The target is a HemN C-terminal domain-containing protein from unclassified Candidatus Omnitrophota.

Target sequence: MNPELRSRLASAANDAQTREVITFFFRDHPQGASFDGLKEMLFLHDAFEETQMTELVDQGILIFDGKRYKLAPTARQILDRDATILMDEFLRE

Starting antibody Fv, numbered sequentially along each chain: VH: EVKLVESGGGLVKPGGSLKLSCTASGITSSAQYGSWVRQIPEKRLEWVASISSKGSTDYPDSVKGRFTISRDNVRNILYLQMSSLRSEDTALYYCARFNLFQYWGQGTLVTVSS VL: DIVMTQAAFSNPVTLGTSASISCRSTKSLLNEYGVYELYWYLQKPGQSPQLLIYQGSYQLSGVPDRFSSSGSGTDFTLRISRVEAEDVGVYYCAQNLELPLTFGGGTKLEIK

Folding the sequences together gives this model.
Amino acid sequence: MNPELRSRLASAANDAQTREVITFFFRDHPQGASFDGLKEMLFLHDAFEETQMTELVDQGILIFDGKRYKLAPTARQILDRDATILMDEFLRE
Amino acid sequence: EVKLVESGGGLVKPGGSLKLSCTASGITSSAQYGSWVRQIPEKRLEWVASISSKGSTDYPDSVKGRFTISRDNVRNILYLQMSSLRSEDTALYYCARFNLFQYWGQGTLVTVSS
Amino acid sequence: DIVMTQAAFSNPVTLGTSASISCRSTKSLLNEYGVYELYWYLQKPGQSPQLLIYQGSYQLSGVPDRFSSSGSGTDFTLRISRVEAEDVGVYYCAQNLELPLTFGGGTKLEIK
Repeated sequence: MNPELRSRLASAANDAQTREVITFFFRDHPQGASFDGLKEMLFLHDAFEETQMTELVDQGILIFDGKRYKLAPTARQILDRDATILMDEFLRE
Repeated sequence: EVKLVESGGGLVKPGGSLKLSCTASGITSSAQYGSWVRQIPEKRLEWVASISSKGSTDYPDSVKGRFTISRDNVRNILYLQMSSLRSEDTALYYCARFNLFQYWGQGTLVTVSS
Repeated sequence: DIVMTQAAFSNPVTLGTSASISCRSTKSLLNEYGVYELYWYLQKPGQSPQLLIYQGSYQLSGVPDRFSSSGSGTDFTLRISRVEAEDVGVYYCAQNLELPLTFGGGTKLEIK
């Protein structure tokens, strides 16, 4: 287990669509969503694949419970302490 | 529905080798974290290998250098190559997926005996 | 390595009463972000383990609310209110703070 979860979270949030997904689970839908439900609610582009969701699970950012993805507790704690991770990098200064 | 099925267990002599397989269905991506965990029946669970979506592997000292986890992403198969087997490796071997061990198979029995 | 310790048996319980299962670690399981890397699994007779509780006290979806985990530092308790016959099995705690990932020895829950 890499202790650099904050760094992985910040790196993931540099991608605009990934940042939107993480923000969705952090602020809008903490109870989670299936991939299909997420695509419907966020109108994500066709290029966003479910493999990107499973990558976030592998990184410890999301969890998958068999039906739904949601934000992992450790990632939530990081964002609770510093939500500027989810801001455009231009605005983080 | 996610389903994991292990195979390849059997009886082998000390010093021998076996290769276990775990097939997965109902998973939308083959790049997921995979693990092997072993159990002496009704006794202790012991983690023995993990592979990340990017292919990084980890092992406990008890099997390091003897066991190798690998993956066939095309066929969505997780493998455990075991060599230099010892009697203490006798166990039921489970395949588990995702890094919280959310999905487990039913296990395949490995018996190492003279 | 972080050693996880459990008693092998709980006292047999009467259906509908509460049970508690203890787990102790040799090192605090609190990660640098304030989350405990403690996990609880149930292995029902003849089945593989199933995850109940992750990262301290979070219940996996579909796990009844009568299962809860509490504790801090190195001492943790899984509490099962209103025990049902389907709760019979062996309960394992585990840590995912450091490699190697380690499990407790398991605690068998029995019904009177």

The structures and binding effects described here were computed, not measured.

The first mutant combined heavy Y33H and Y103H. The backbone of heavy Y33 hydrogen-bonded to target D58, while heavy Y103 lay against target F64 and G66 and bonded to the G66 backbone. The mutant was predicted to stick about as well as the current lead, still the starting antibody. Heavy H33 made no lasting contact, but H103 found a hydrogen bond to the target's D65 backbone, which may have offset the losses. Neither edit was kept.

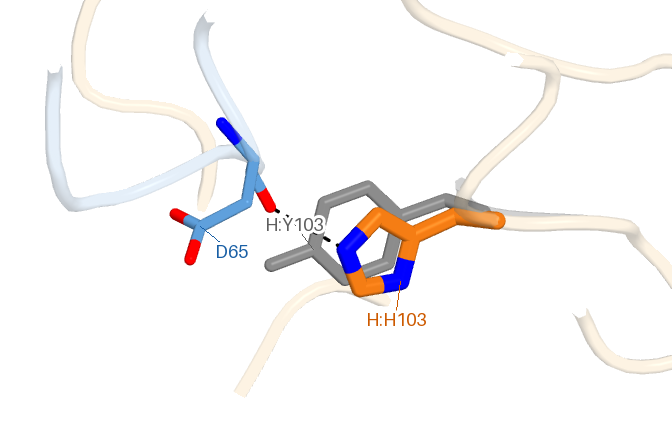
Heavy Y103H near target D65, with the old binder overlaid on the new pose, the old side chain in gray, the new in orange and the target in blue. Dashes in these pictures mark polar contacts in a single prediction; a bond that most other predictions lack is treated as absent in the text.

Next came light Y58F and S61R. Light Y58 rested on target P73, and light S61 hydrogen-bonded to target D65. Predicted binding dropped. The complex could not be modelled reliably, but one possibility is that arginine, despite its attraction to aspartate, was too long to replace a close-fitting serine.

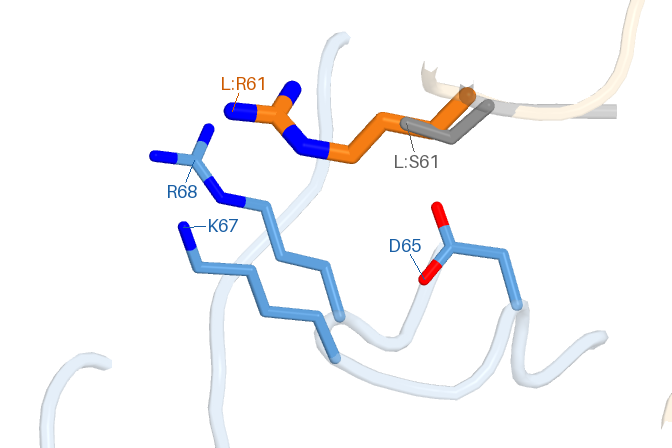
Light S61R with target D65, K67 and R68.

Light Y58F, over target P73, was then paired with heavy Y103I, which removed the ring beside target F64 and G66. With these edits, the modelled association seemed to hold, and the current lead stayed. Light F58 still covered P73, while heavy I103 only grazed target D65 and G66, and heavy T28 left target E50. The light Y58 hydroxyl therefore looked dispensable, making S61R the likelier problem in the previous mutant.

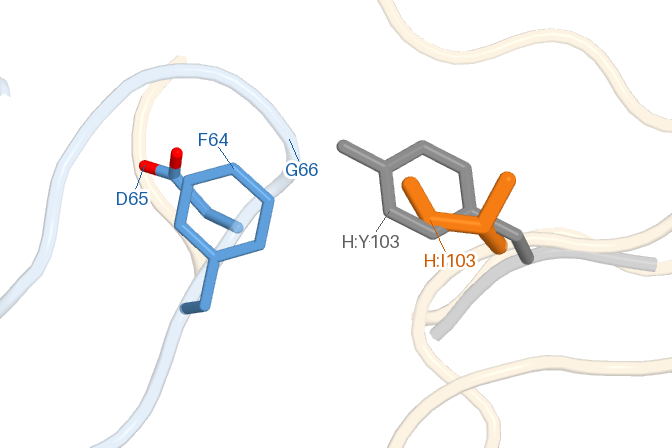
Heavy Y103I with target F64, D65 and G66.

Light E32M and Y54I changed a glutamate that skimmed target P3 and R81 and a framework tyrosine seated on target I63 and P73. The pair sharply decreased predicted affinity, leaving no trustworthy pose. Isoleucine may not span those two nonpolar residues as a broad ring can, though the edits were not tested separately.

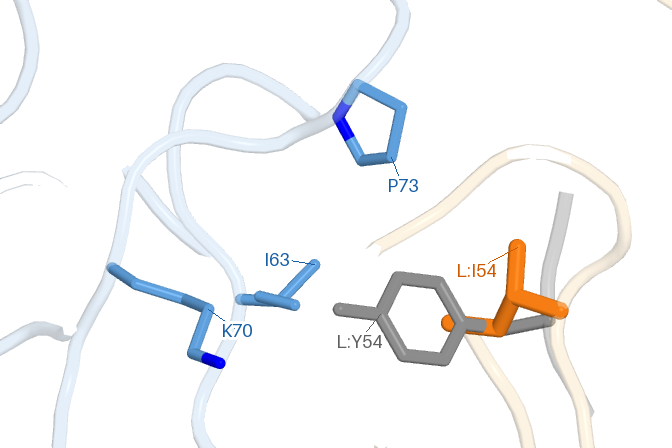
Light Y54I overlaid on the earlier design's pose, with target I63, K70 and P73.

Heavy F98Q and light Y58D replaced two rings, the first touching target V57 and F64, the second target P73. Computed binding was down against the current lead. The pose was uncertain, but putting polar or charged groups against greasy patches probably costs hydration and returns little packing.

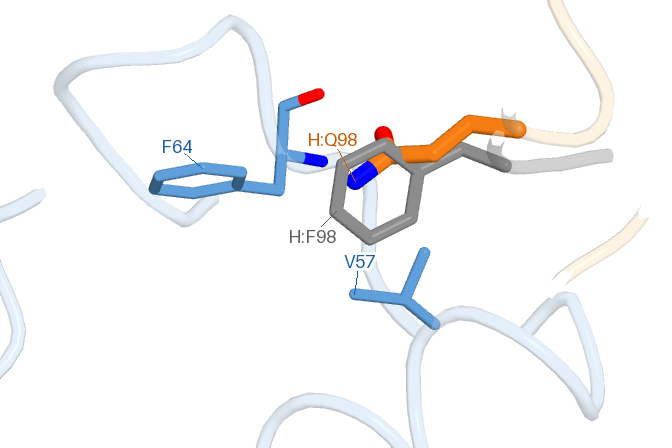
Heavy F98Q with target V57 and F64.

Another mutant carried heavy Y103R, at the ring against target F64 and G66, and light E32D, on the fringe near target P3 and R81. It was expected to associate about as readily as the current lead and was not kept. Heavy R103 had no stable partner, and light D32 just brushed P3. Apparently the heavy Y103 contacts contributed little in this design.

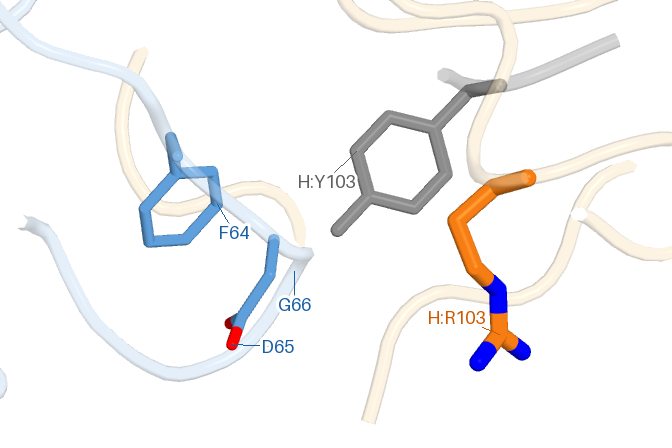
Heavy Y103R with target F64, D65 and G66.

Light E32N and L99F altered two residues with only glancing contacts, to target P3 and R81 and to target M1 respectively. This binder was predicted to stick about as well as the current lead, which stayed. Light N32 skimmed target M1, N2 and P3, and light F99 found no steady hold. Heavy T28 lost target E50 and light V35 lost target Q77, suggesting that these contacts had some slack.

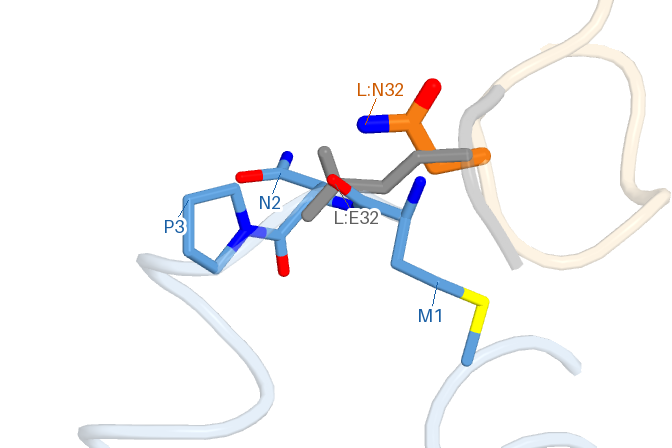
Light E32N with target M1, N2 and P3.

Light N31T and Y33Q came together in CDR-L1. Light N31 hydrogen-bonded to target T74, and light Y33 leaned on target R6, T74 and I78 while its backbone bonded to R81. Modelled binding fell. No dependable pose emerged, but threonine may have been too short for the hydrogen bond, or glutamine too slender to cover the helix.

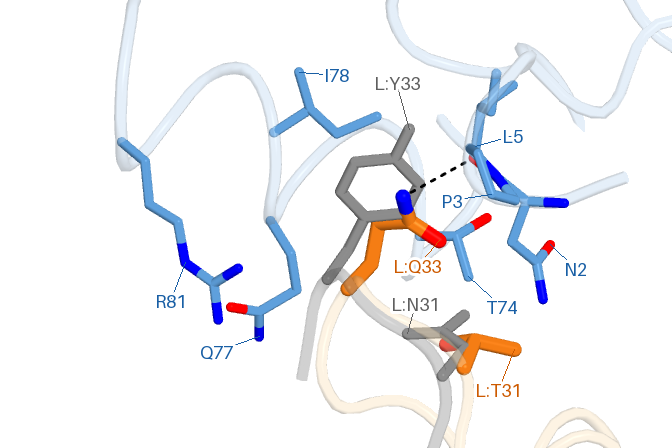
Light Y33Q and N31T with target residues including T74, Q77, I78 and R81.

Heavy S30H and F98W changed a serine with no regular target contact and the phenylalanine on target V57 and F64. With these edits, the predicted association improved, and the mutant became the current lead. Heavy H30 reached target T51. Heavy W98 kept the old contacts, spread onto target T54 and D58, and hydrogen-bonded to D58.

Tryptophan plausibly suits this spot because it offers both a wider nonpolar face and an NH for the aspartate, though H30 may share the credit. The surroundings shifted too. Heavy I27 settled onto target E50, T54 and F64, while heavy T28 lost E50, heavy Q102 its bond to the F64 backbone, and heavy Y103 its close fit on G66.

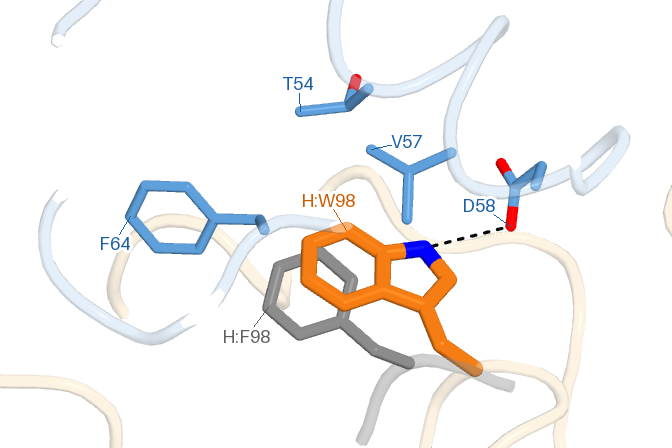
Heavy F98W with target T54, V57, D58 and F64.

On that background, light E32K and Y58R introduced positive charges. The light E32 backbone now bonded to target R81, and light Y58 still sat on target P73. The edits greatly decreased predicted affinity, and the binder could not be placed with confidence. Lysine may have been repelled by R81, and arginine may be a poor substitute for a ring against proline.

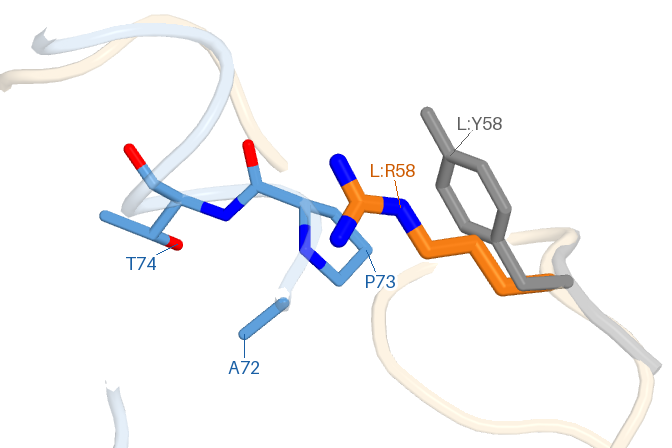
Light Y58R overlaid on the earlier design's pose, with target A72, P73 and T74.

Heavy Y33L and Y103F followed. Heavy Y33 bonded through its backbone to target D58, and heavy Y103 by now only grazed target F64, D65 and G66. Computed binding was up, so both edits joined the current lead. Heavy L33 preserved the backbone bond, which needs no ring. Heavy F103 nestled against F64 and G66, and heavy Q102 regained its bond to the F64 backbone. Shedding the hydroxyl may have let the ring seat better, although the two edits' contributions cannot be separated.

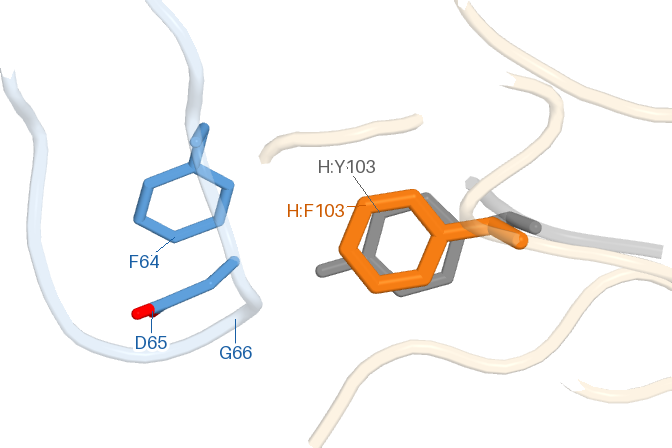
Heavy Y103F with target F64, D65 and G66.

Light Y36S and L60F replaced a tyrosine with no persistent target contact and a leucine against target D65. The mutant was expected to associate more readily and became the current lead. Light S36 likewise had no steady partner, and light F60 still met D65, so the contacts do not explain the gain.

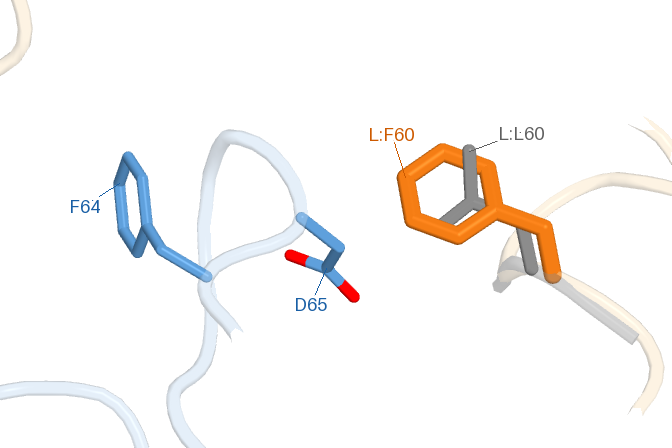
Light L60F with target F64 and D65.

Heavy N99W and light E32W added bulk where the asparagine had brushed target G60 and the glutamate's backbone had bonded to target R81. This binder was predicted to stick far worse than the current lead. Heavy W99 gained contacts with target G60 and I63 and a bond to the V57 backbone. But light W32 lost the R81 bond, and heavy I27 came away from target E50, T54 and F64. Making room for large rings may have cost more than their new contacts returned.

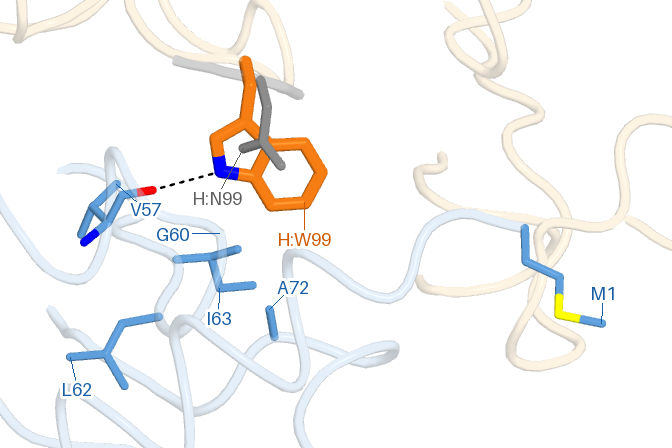
Heavy N99W with target residues including V57, G60, L62 and I63.

Heavy F103I and light Y33Q each removed a ring, one lying along target F64, D65 and G66, the other on target T74, I78 and R81. Predicted binding dropped steeply, with no reliable pose. Isoleucine at heavy 103 had been tolerated earlier, whereas both mutants carrying light Y33Q fared badly. That casts more suspicion on the light edit, though the background had changed.

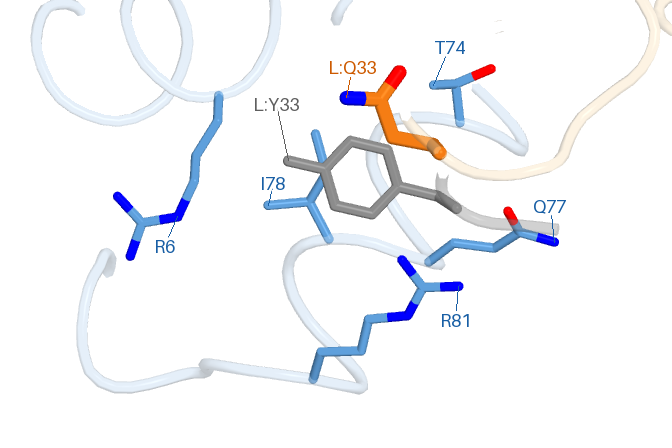
Light Y33Q with target R6, T74, Q77, I78 and R81.

Heavy Q32Y and light Y58W enlarged a glutamine whose backbone bonded to target D58 and the ring on target P73. With these edits, the modelled association deteriorated badly. Heavy Y32 lost that bond and only skimmed target T51 and D58, while light W58 stayed on P73. The missing bond is a plausible cause, but the bulkier tryptophan could also have hurt.

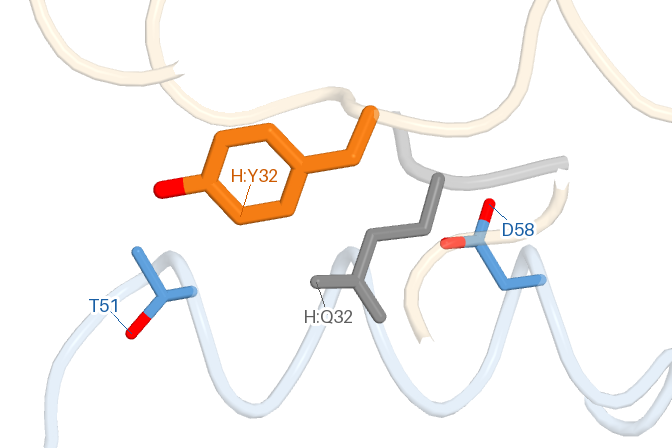
Heavy Q32Y with target T51 and D58.

Heavy W98L and F103Y shrank the residue spanning target T54, V57, D58 and F64 and restored the hydroxyl beside target F64, D65 and G66. The pair greatly reduced predicted affinity. Heavy L98 reached only F64, heavy Y103 traded its packing for a bond to the G66 backbone, and light V35 lost target Q77. New hydrogen bonds from heavy H30 to target T54 and heavy N99 to target V57 apparently could not replace the lost ring contacts and D58 bond.

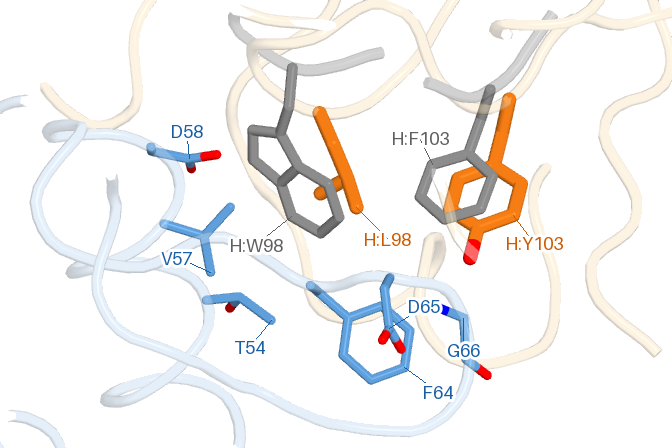
Heavy W98L and F103Y with target T54, V57, D58, F64, D65 and G66.

The best design overall carried heavy S30H, Y33L, F98W and Y103F with light Y36S and L60F. It was predicted to bind far better than the starting antibody, with a confidently modelled interface.

Final sequence: VH: EVKLVESGGGLVKPGGSLKLSCTASGITSHAQLGSWVRQIPEKRLEWVASISSKGSTDYPDSVKGRFTISRDNVRNILYLQMSSLRSEDTALYYCARWNLFQFWGQGTLVTVSS VL: DIVMTQAAFSNPVTLGTSASISCRSTKSLLNEYGVSELYWYLQKPGQSPQLLIYQGSYQFSGVPDRFSSSGSGTDFTLRISRVEAEDVGVYYCAQNLELPLTFGGGTKLEIK

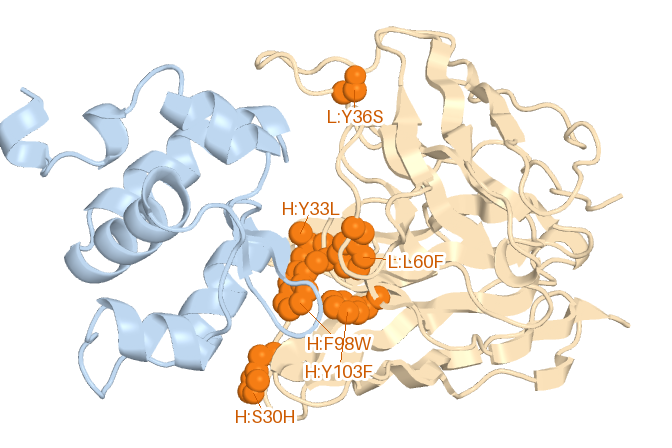
The final complex, with the target in pale blue, the binder in pale orange and side chains that differ from the start as orange spheres.

For this target, the predictions favor well-fitted aromatic rings supported by hydrogen bonds. On the heavy chain, that means tryptophan at 98 across target T54, V57, D58 and F64, phenylalanine at 103 beside target F64 and G66, and nonpolar support from I27, with H30 reaching target T51. The backbones of heavy 32 and 33 should stay within bonding reach of target D58. On the light chain, the models favor Y33 on target T74 and I78, rings at 54 and 58 around target P73, amides at 31 and 55 bonding to T74, and F60 and a small, polar S61 at target D65.

Because the edits came in pairs, the warnings are tentative. The predictions argue against leucine or glutamine at heavy 98, removing the rings at light 33 or 54, placing charge at light 58 or 61, and adding bulk at heavy 32, heavy 99 or light 32, even when it creates new contacts.